A minibinder for the phosphatase NudJ

The target is the bacterial phosphatase NudJ.

Target sequence: MAKREYPDCPRVGVGAVVVKEGRILLVQRAAEPNRGLWAIPGGSLELGETLKEGAEREVLEETGIVVNARHPVYAFDFFEKDREGKIRFHFVIVDLLADYVRGDLKAADDALDVRWLSPADLETVDLSASTAGILRHIKFHG

Starting binder sequence: SSSDFKAMSEEEKAQFIRDQVQKAIDKYPKYKKLLQQLQKVFVKSAELFESEEAVKEFIAMIGDNLQ

Predicted starting complex, target first:
């Protein structure tokens, strides 16, 4: 299994865009990269998982919400070097639309917070750059 | 079209995805290994795509977003 930090190859990540009643499901990150920023739920794709399986698992683990993942809508790469110029993080992330099925919010131990956020609520939180890009792409800011 | 893609067998869908990823590789050869890795993931998830157009647009968008 490739390491999350200082990997020997890019890691594949998966995220889920979950909108319910005009609100998007976001998690406030507890860990680097982007600690303290709000992002769509997601994480590493595990060996043997399809994109659908990974997205559904990550949403449940991070937020307590059961979703039904649909098609990919966005993808990007991300990498970050440390002060010595070594690659600390390197991901290629595929984001899927996903439909709410059931559940109430319960933040994972490693999340600072989880919320359903309206477009107005988004004006009061700091989004990760990638999440801001996804929201512009799907025109949620409107 | 969505009817054309839905009528494809699993192998036909996989080949369509490989062809689109190859176009991205041709355009961005420095990302060949990364795009080959993503190709494997997309082939395993081919059923999520609703149409040929959705596949083309999504894979082209990846190329625009790579750093």
């Amino acid at each position: 299994m490739a390491k999350r930090e200082y990997p020997d190859c890019p890691r594949v990540g998966v995220g889920a865009v979950v909108v319910k009643e005009g609100r998007i499901l976001l998690v406030q990150r507890a860990a680097e990269p982007n600690r303290g920023l709000w992002a769509i739920p997601g994480g590493s794709l595990e060996l043997g998982e399809t994109l659908k399986e990974g997205a559904e698992r990550e949403v449940l683990e991070e937020t307590g919400i059961v979703v039904n993942a649909r098609h990919p809508v966005y993808a990007f790469d991300f990498f970050e070097k440390d002060r010595e110029g070594k690659i600390r993080f390197h991901f290629v992330i595929v984001d899927l639309l996903a439909d709410y099925v059931r559940g109430d919010l319960k933040a994972a131990d490693d999340a600072l917070d989880v919320r359903w956020l309206s477009p107005a609520d988004l004006e009061t939180v700091d989004l990760s750059a990638s999440t801001a890009g996804i929201l512009r792409h799907i025109k949620f800011h409107g | 079209s969505s009817s054309d893609f839905k009528a494809m067998s699993e192998e036909e869908k996989a080949q369509f995805i490989r062809d689109q990823v190859q176009k991205a590789i041709d355009k961005y050869p420095k990302y060949k290994k990364l795009l080959q890795q993503l190709q494997k993931v997309f082939v395993k998830s081919a059923e999520l795509f609703e149409s040929e157009e959705a596949v083309k647009e999504f894979i082209a968008m990846i190329g625009d977003n790579l750093q």

All structures and affinity changes described here are computed predictions, with no measurements behind them.

The first candidate combines Leu34Val and Ser45Asn, and predicted affinity increases greatly. In the binder's second helix, Val34 keeps leucine's contact with target Val92 but gives up Pro10. In the following loop, Asn45, like serine, rests against target Leu51 and hydrogen-bonds to its backbone. Elsewhere, binder Gln37 gains target Val92, while binder Leu48 trades target Arg70 for Leu51 and Leu96. Better nonpolar packing may explain the gain, though neither mutation can be credited alone. This candidate becomes the parent, the design that is mutated and used for comparison until another improves on it.

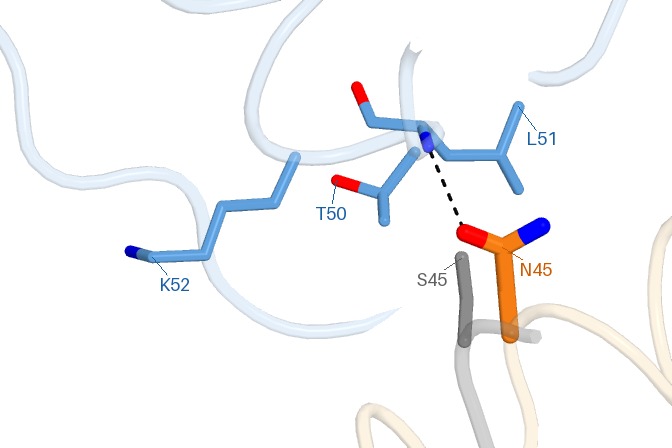
Ser45Asn beside target Thr50, Leu51 and Lys52, with the old side chain in gray, the new one in orange and target residues in blue. Only one of the repeated predictions is pictured each time, with dashes for its possible hydrogen bonds; the text goes by what most predictions agree on, which may be fewer bonds.

With Ala46Leu, predicted affinity increases. Neither side chain at this loop position touches the target consistently, and binder Leu48 loses target Lys52, so the contacts do not explain the gain. Leu46 is carried forward.

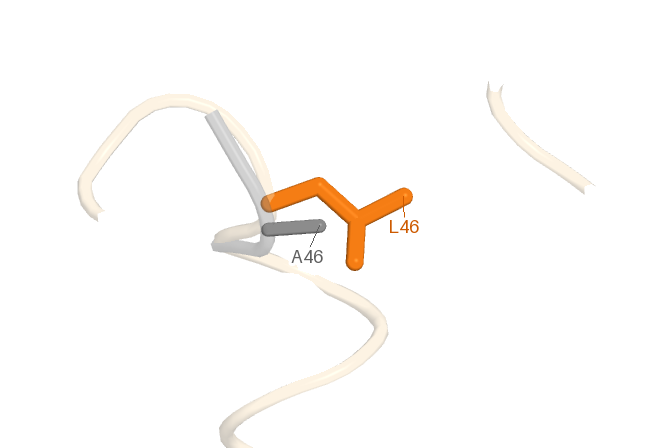
Ala46Leu, with no target residue near enough to be drawn.

Pairing Val21Phe with Asn45Asp decreases predicted affinity sharply. Position 21, in the first helix, has no lasting target contact before or after. Asp45 lies against target Thr50, losing asparagine's packing and hydrogen bond at Leu51, and binder Phe58 exchanges target Val73 and Tyr74 for Val94. The loop mutation is a plausible cause, but this pair cannot isolate it. Neither is kept.

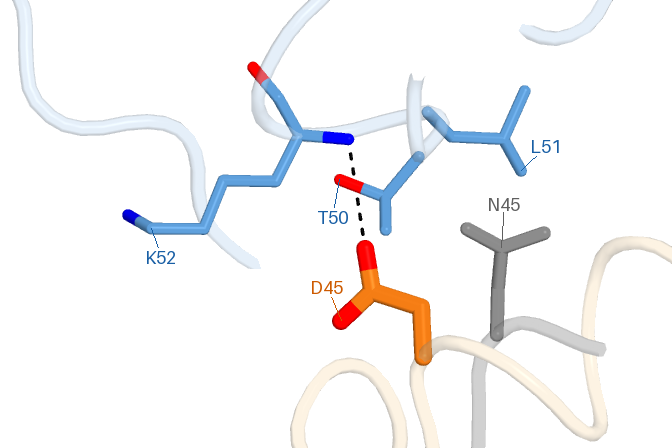
Asn45Asp beside target Thr50, Leu51 and Lys52.

Gln67Trp brings a large decrease in predicted affinity. The parent's C-terminal glutamine touches target Phe79 and hydrogen-bonds through its own backbone to Asp77. With tryptophan, the binder cannot be placed reliably, perhaps because the bulky ring disturbs this arrangement. Gln67 stays.

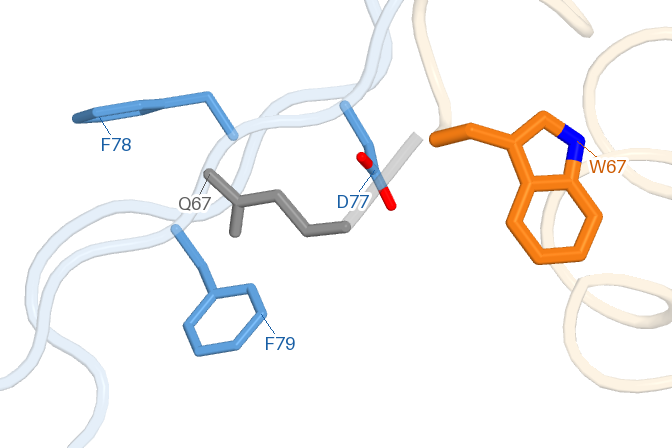
Gln67Trp laid onto the parent's pose, near target Asp77, Phe78 and Phe79.

When Phe42Leu and Phe49Asn are introduced together, predicted affinity decreases steeply. In the parent, Phe42 of the second helix meets target Val94, and Phe49 of the loop meets target Pro72. The candidate has no dependable binding geometry. Loss of nonpolar surface at either site could be responsible, and both phenylalanines are retained.

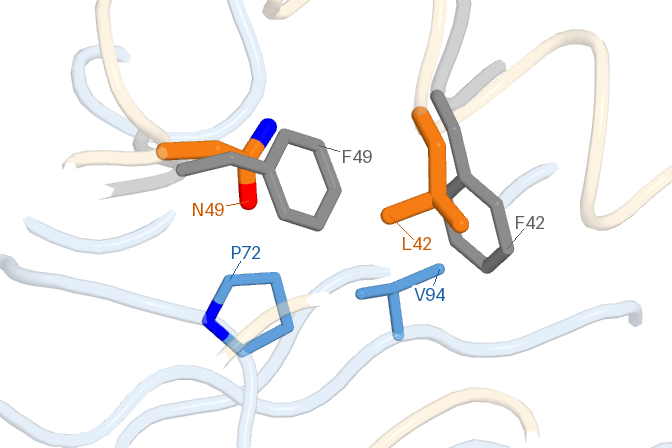
Phe42Leu and Phe49Asn laid onto the parent's pose, with target Pro72 and Val94.

For Gln67Phe, predicted affinity decreases greatly. Glutamine's contacts with target Asp77 and Phe79 give way to an uncertain complex. A ring smaller than tryptophan's thus seems unsuitable too, and the parent stands.

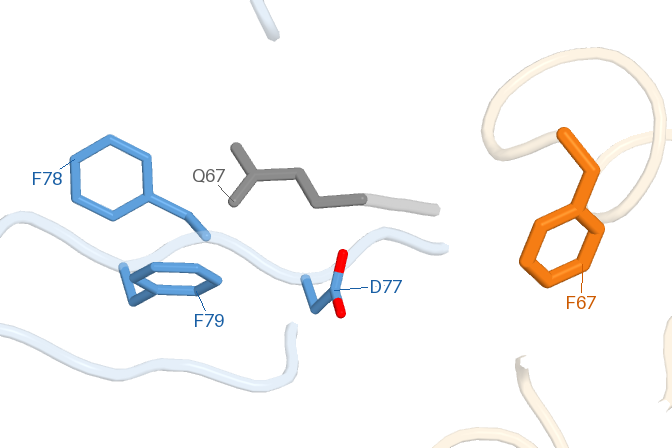
Gln67Phe overlaid on the parent's pose, near target Asp77, Phe78 and Phe79.

Met61Ser increases predicted affinity. Methionine in the third helix lies against target Tyr74 and His137, whereas serine only grazes His137. Reduced contact does not itself explain a gain, although a small polar residue may fit here with less crowding. Ser61 joins the parent.

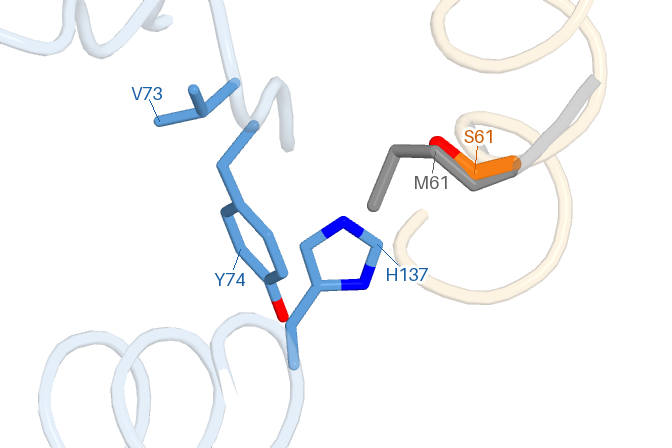
Met61Ser near target Val73, Tyr74 and His137.

The next candidate carries Phe42Tyr, and its predicted affinity decreases sharply. Phenylalanine contacts target Val94, but with tyrosine the binder's placement becomes doubtful. The only addition is a hydroxyl, which is probably costly to bury against a nonpolar surface. Phe42 remains.

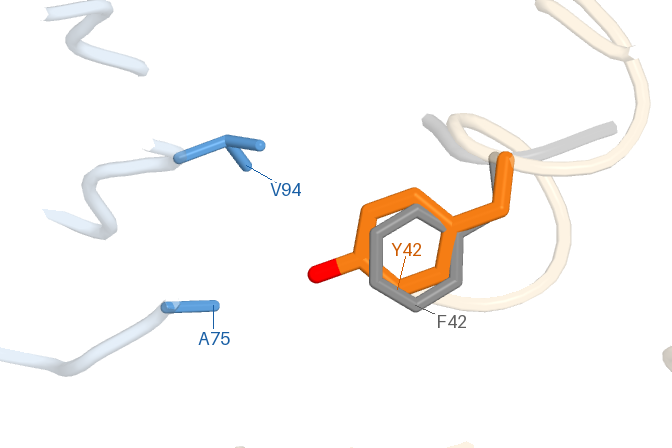
Phe42Tyr near target Ala75 and Val94.

Val41Ile leaves predicted affinity about the same. From the second helix, both side chains reach target Val12 and Leu51. The extra carbon appears to be tolerated without benefit, so the parent keeps valine.

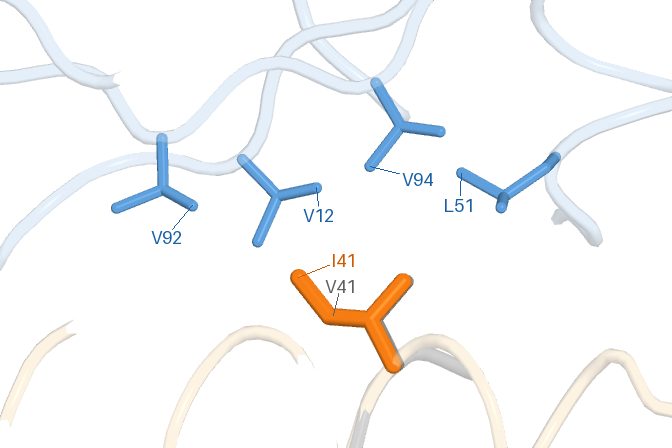
Val41Ile among target Val12, Leu51, Val92 and Val94.

A large decrease in predicted affinity accompanies Leu38Val, which is set aside. Leucine extends from the second helix to target Ala75 and Val92, while the valine candidate yields no trustworthy complex. Valine is also nonpolar, but it is shorter, less suited to helices and perhaps unable to span the gap.

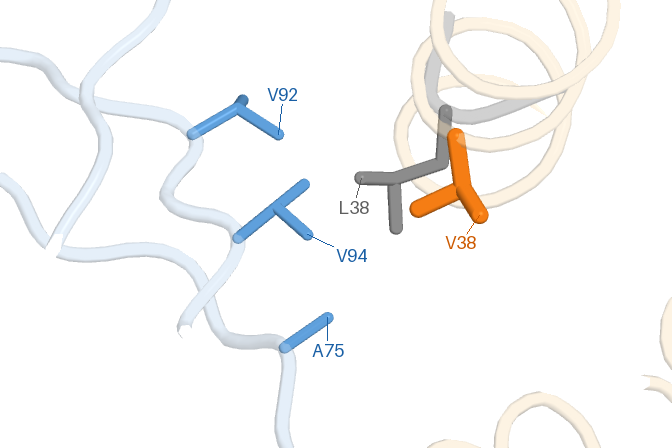
Leu38Val laid onto the parent's pose, with target Ala75, Val92 and Val94.

Together, Phe42Tyr and Phe58Ile decrease predicted affinity greatly. In the parent, Phe58 of the third helix lies across target Pro72, Val73, Tyr74 and Ala75, and Phe42 meets target Val94. The candidate's binding mode is unresolved, and it is dropped. Because Phe42Tyr is already very damaging alone, the pair says little about position 58.

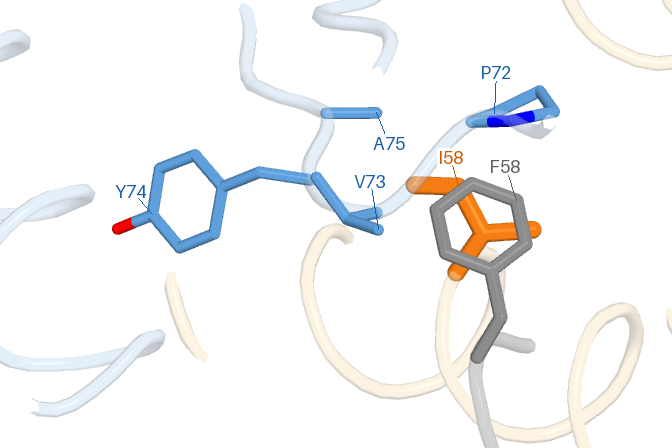
Phe58Ile beside target Pro72, Val73, Tyr74 and Ala75.

With Leu48Gln, predicted affinity decreases steeply. The loop leucine nestles among target Leu51, Pro72 and Leu96, all nonpolar. Glutamine leaves the complex poorly defined, plausibly because its amide would shed water there without finding hydrogen-bond partners. Leu48 is retained.

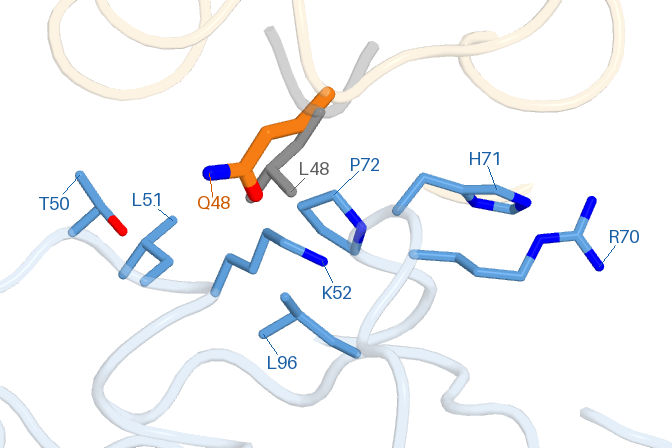
Leu48Gln with surrounding target residues, including Leu51, Pro72 and Leu96.

Asn45Asp alone produces a large decrease in predicted affinity. Aspartate here keeps the hydrogen bond to the backbone of target Leu51 and adds one to that of Lys52, but it again leans on Thr50 instead of Leu51. Farther away, binder Leu38 loses target Ala75, and binder Asn65 loses its hydrogen bonds to target Tyr74 and the Ala75 backbone. Both Asp45 candidates suggest that the charged group shifts how the binder sits, at a cost elsewhere in the interface. Asn45 stays.

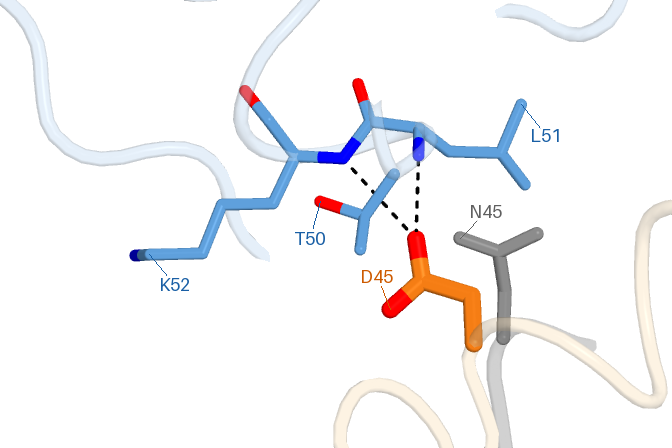
Asn45Asp with target Thr50, Leu51 and Lys52.

Phe49Arg decreases predicted affinity sharply. The parent's ring rests on target Pro72, whereas the arginine candidate has no reliable placement. Aromatic faces pair well with proline, and a flexible, charged side chain is probably a poor substitute. The parent is unchanged.

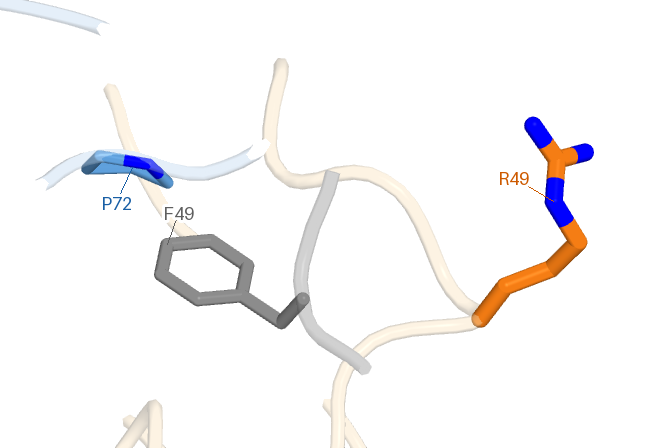
Phe49Arg overlaid on the parent's pose, beside target Pro72.

After Glu47Lys, predicted affinity is essentially level. The loop glutamate only brushes target Thr50, and lysine makes no persistent contact. Charge seems to matter little at this peripheral position, and the mutation is not adopted.

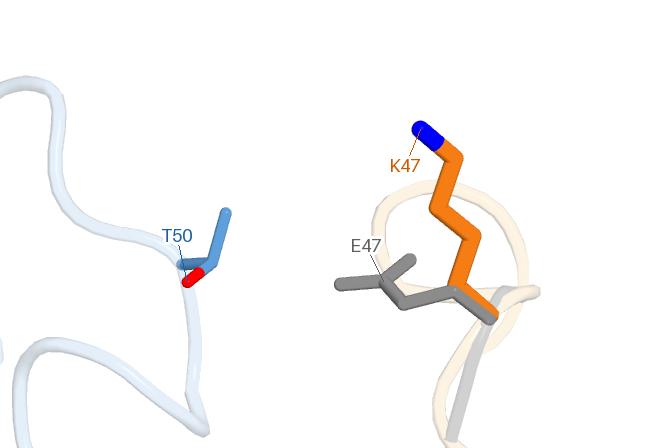
Glu47Lys near target Thr50.

Phe58Ile on its own decreases predicted affinity greatly. Phenylalanine's broad contact with target Pro72 through Ala75 is replaced by an uncertain interface, even with Phe42 intact. A smaller, branched side chain probably cannot cover this stretch as a flat ring does. Phe58 is kept.

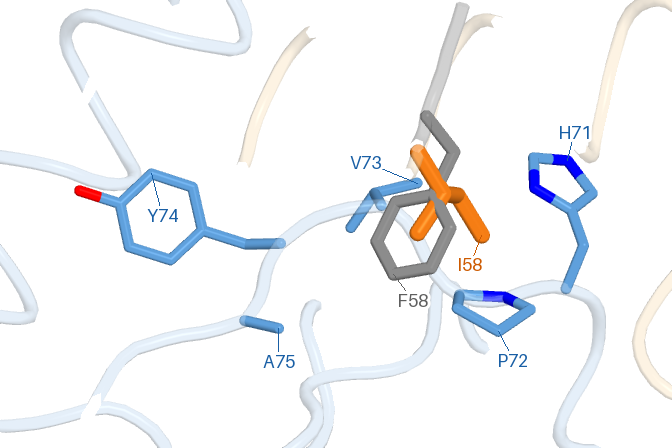
Phe58Ile laid onto the parent's pose, along target His71 through Ala75.

For Phe58Tyr, the decrease in predicted affinity is also large. The ring that covers target Pro72 through Ala75 in the parent is preserved, yet no convincing complex emerges. Taken with isoleucine, this suggests that the site needs both phenylalanine's shape and its nonpolar tip. The parent stands.

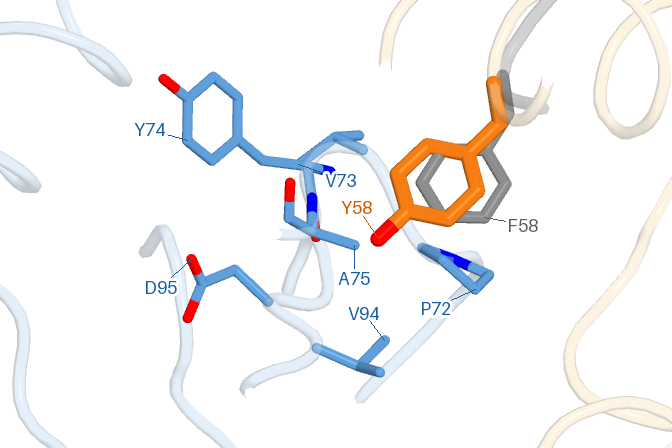
Phe58Tyr laid onto the parent's pose, with target Pro72 through Ala75, Val94 and Asp95.

Leu66Ile decreases predicted affinity. Leucine in the binder's tail contacts target Phe76 and Asp77, while isoleucine only skims Asp77. Neighbouring binder Asn65 also loses its contact with target Phe76 and its hydrogen bonds to Tyr74 and the Ala75 backbone. Branching closer to the main chain may displace the tail, and Leu66 remains.

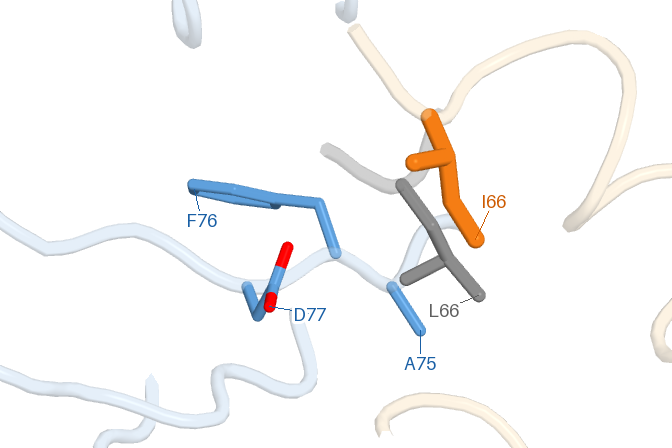
Leu66Ile beside target Ala75, Phe76 and Asp77.

Gln67Phe returns, now in the parent containing Ser61, and predicted affinity again decreases sharply. Glutamine here retains its contacts with target Asp77 and Phe79 and also hydrogen-bonds to the Phe79 backbone. With phenylalanine the binding geometry is indeterminate, reinforcing the inference that aromatic bulk does not suit this terminus. The mutation is discarded.

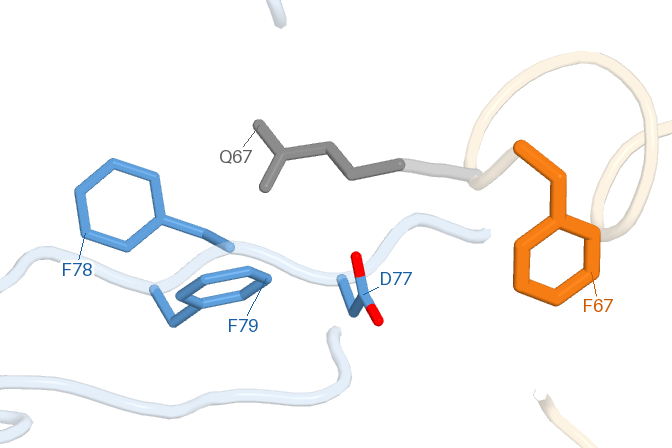
Gln67Phe laid onto the parent's pose, with target Asp77, Phe78 and Phe79.

The best design overall carries Leu34Val, Ser45Asn, Ala46Leu and Met61Ser. Its predicted affinity is far above that of the starting binder, and its interface is modelled with confidence.

Final binder sequence: SSSDFKAMSEEEKAQFIRDQVQKAIDKYPKYKKVLQQLQKVFVKNLELFESEEAVKEFIASIGDNLQ

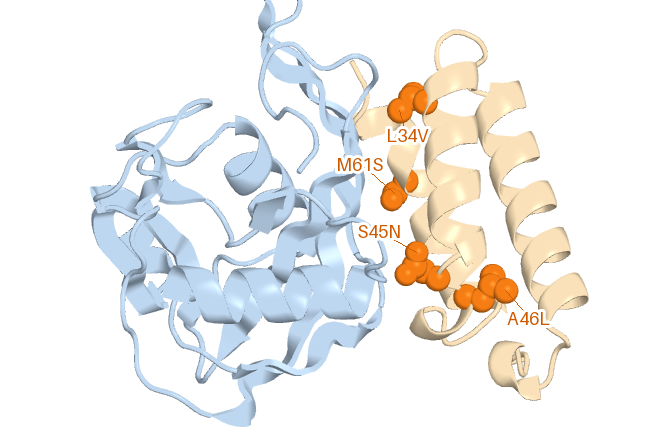
The final complex, with the target in pale blue, the binder in pale orange and side chains that differ from the start as orange spheres.

Against NudJ, the predictions favor a closely fitted nonpolar core. Binder Leu38 meets target Ala75 and Val92, Phe42 meets target Val94, Leu48 sits among target Leu51, Pro72 and Leu96, Phe49 rests on target Pro72, and Phe58 covers target Pro72 through Ala75. Around this core, they favor neutral amide residues: binder Asn45 at the backbone of target Leu51, and Gln67 at target Asp77 and Phe79, with Leu66 beside it. Binder Asn65 is never mutated, but losing its hydrogen bonds to target Tyr74 and Ala75 goes with lower predicted affinity.

Serine is preferred to methionine at binder position 61 and leucine to alanine at 46, while Val34 is supported only in combination with Asn45. Isoleucine at 41 and lysine at 47 are tolerated. The predictions argue against smaller or more polar side chains in the core, even an added hydroxyl on Phe42 or Phe58, and against aspartate at 45, isoleucine at 66 and aromatic rings at 67.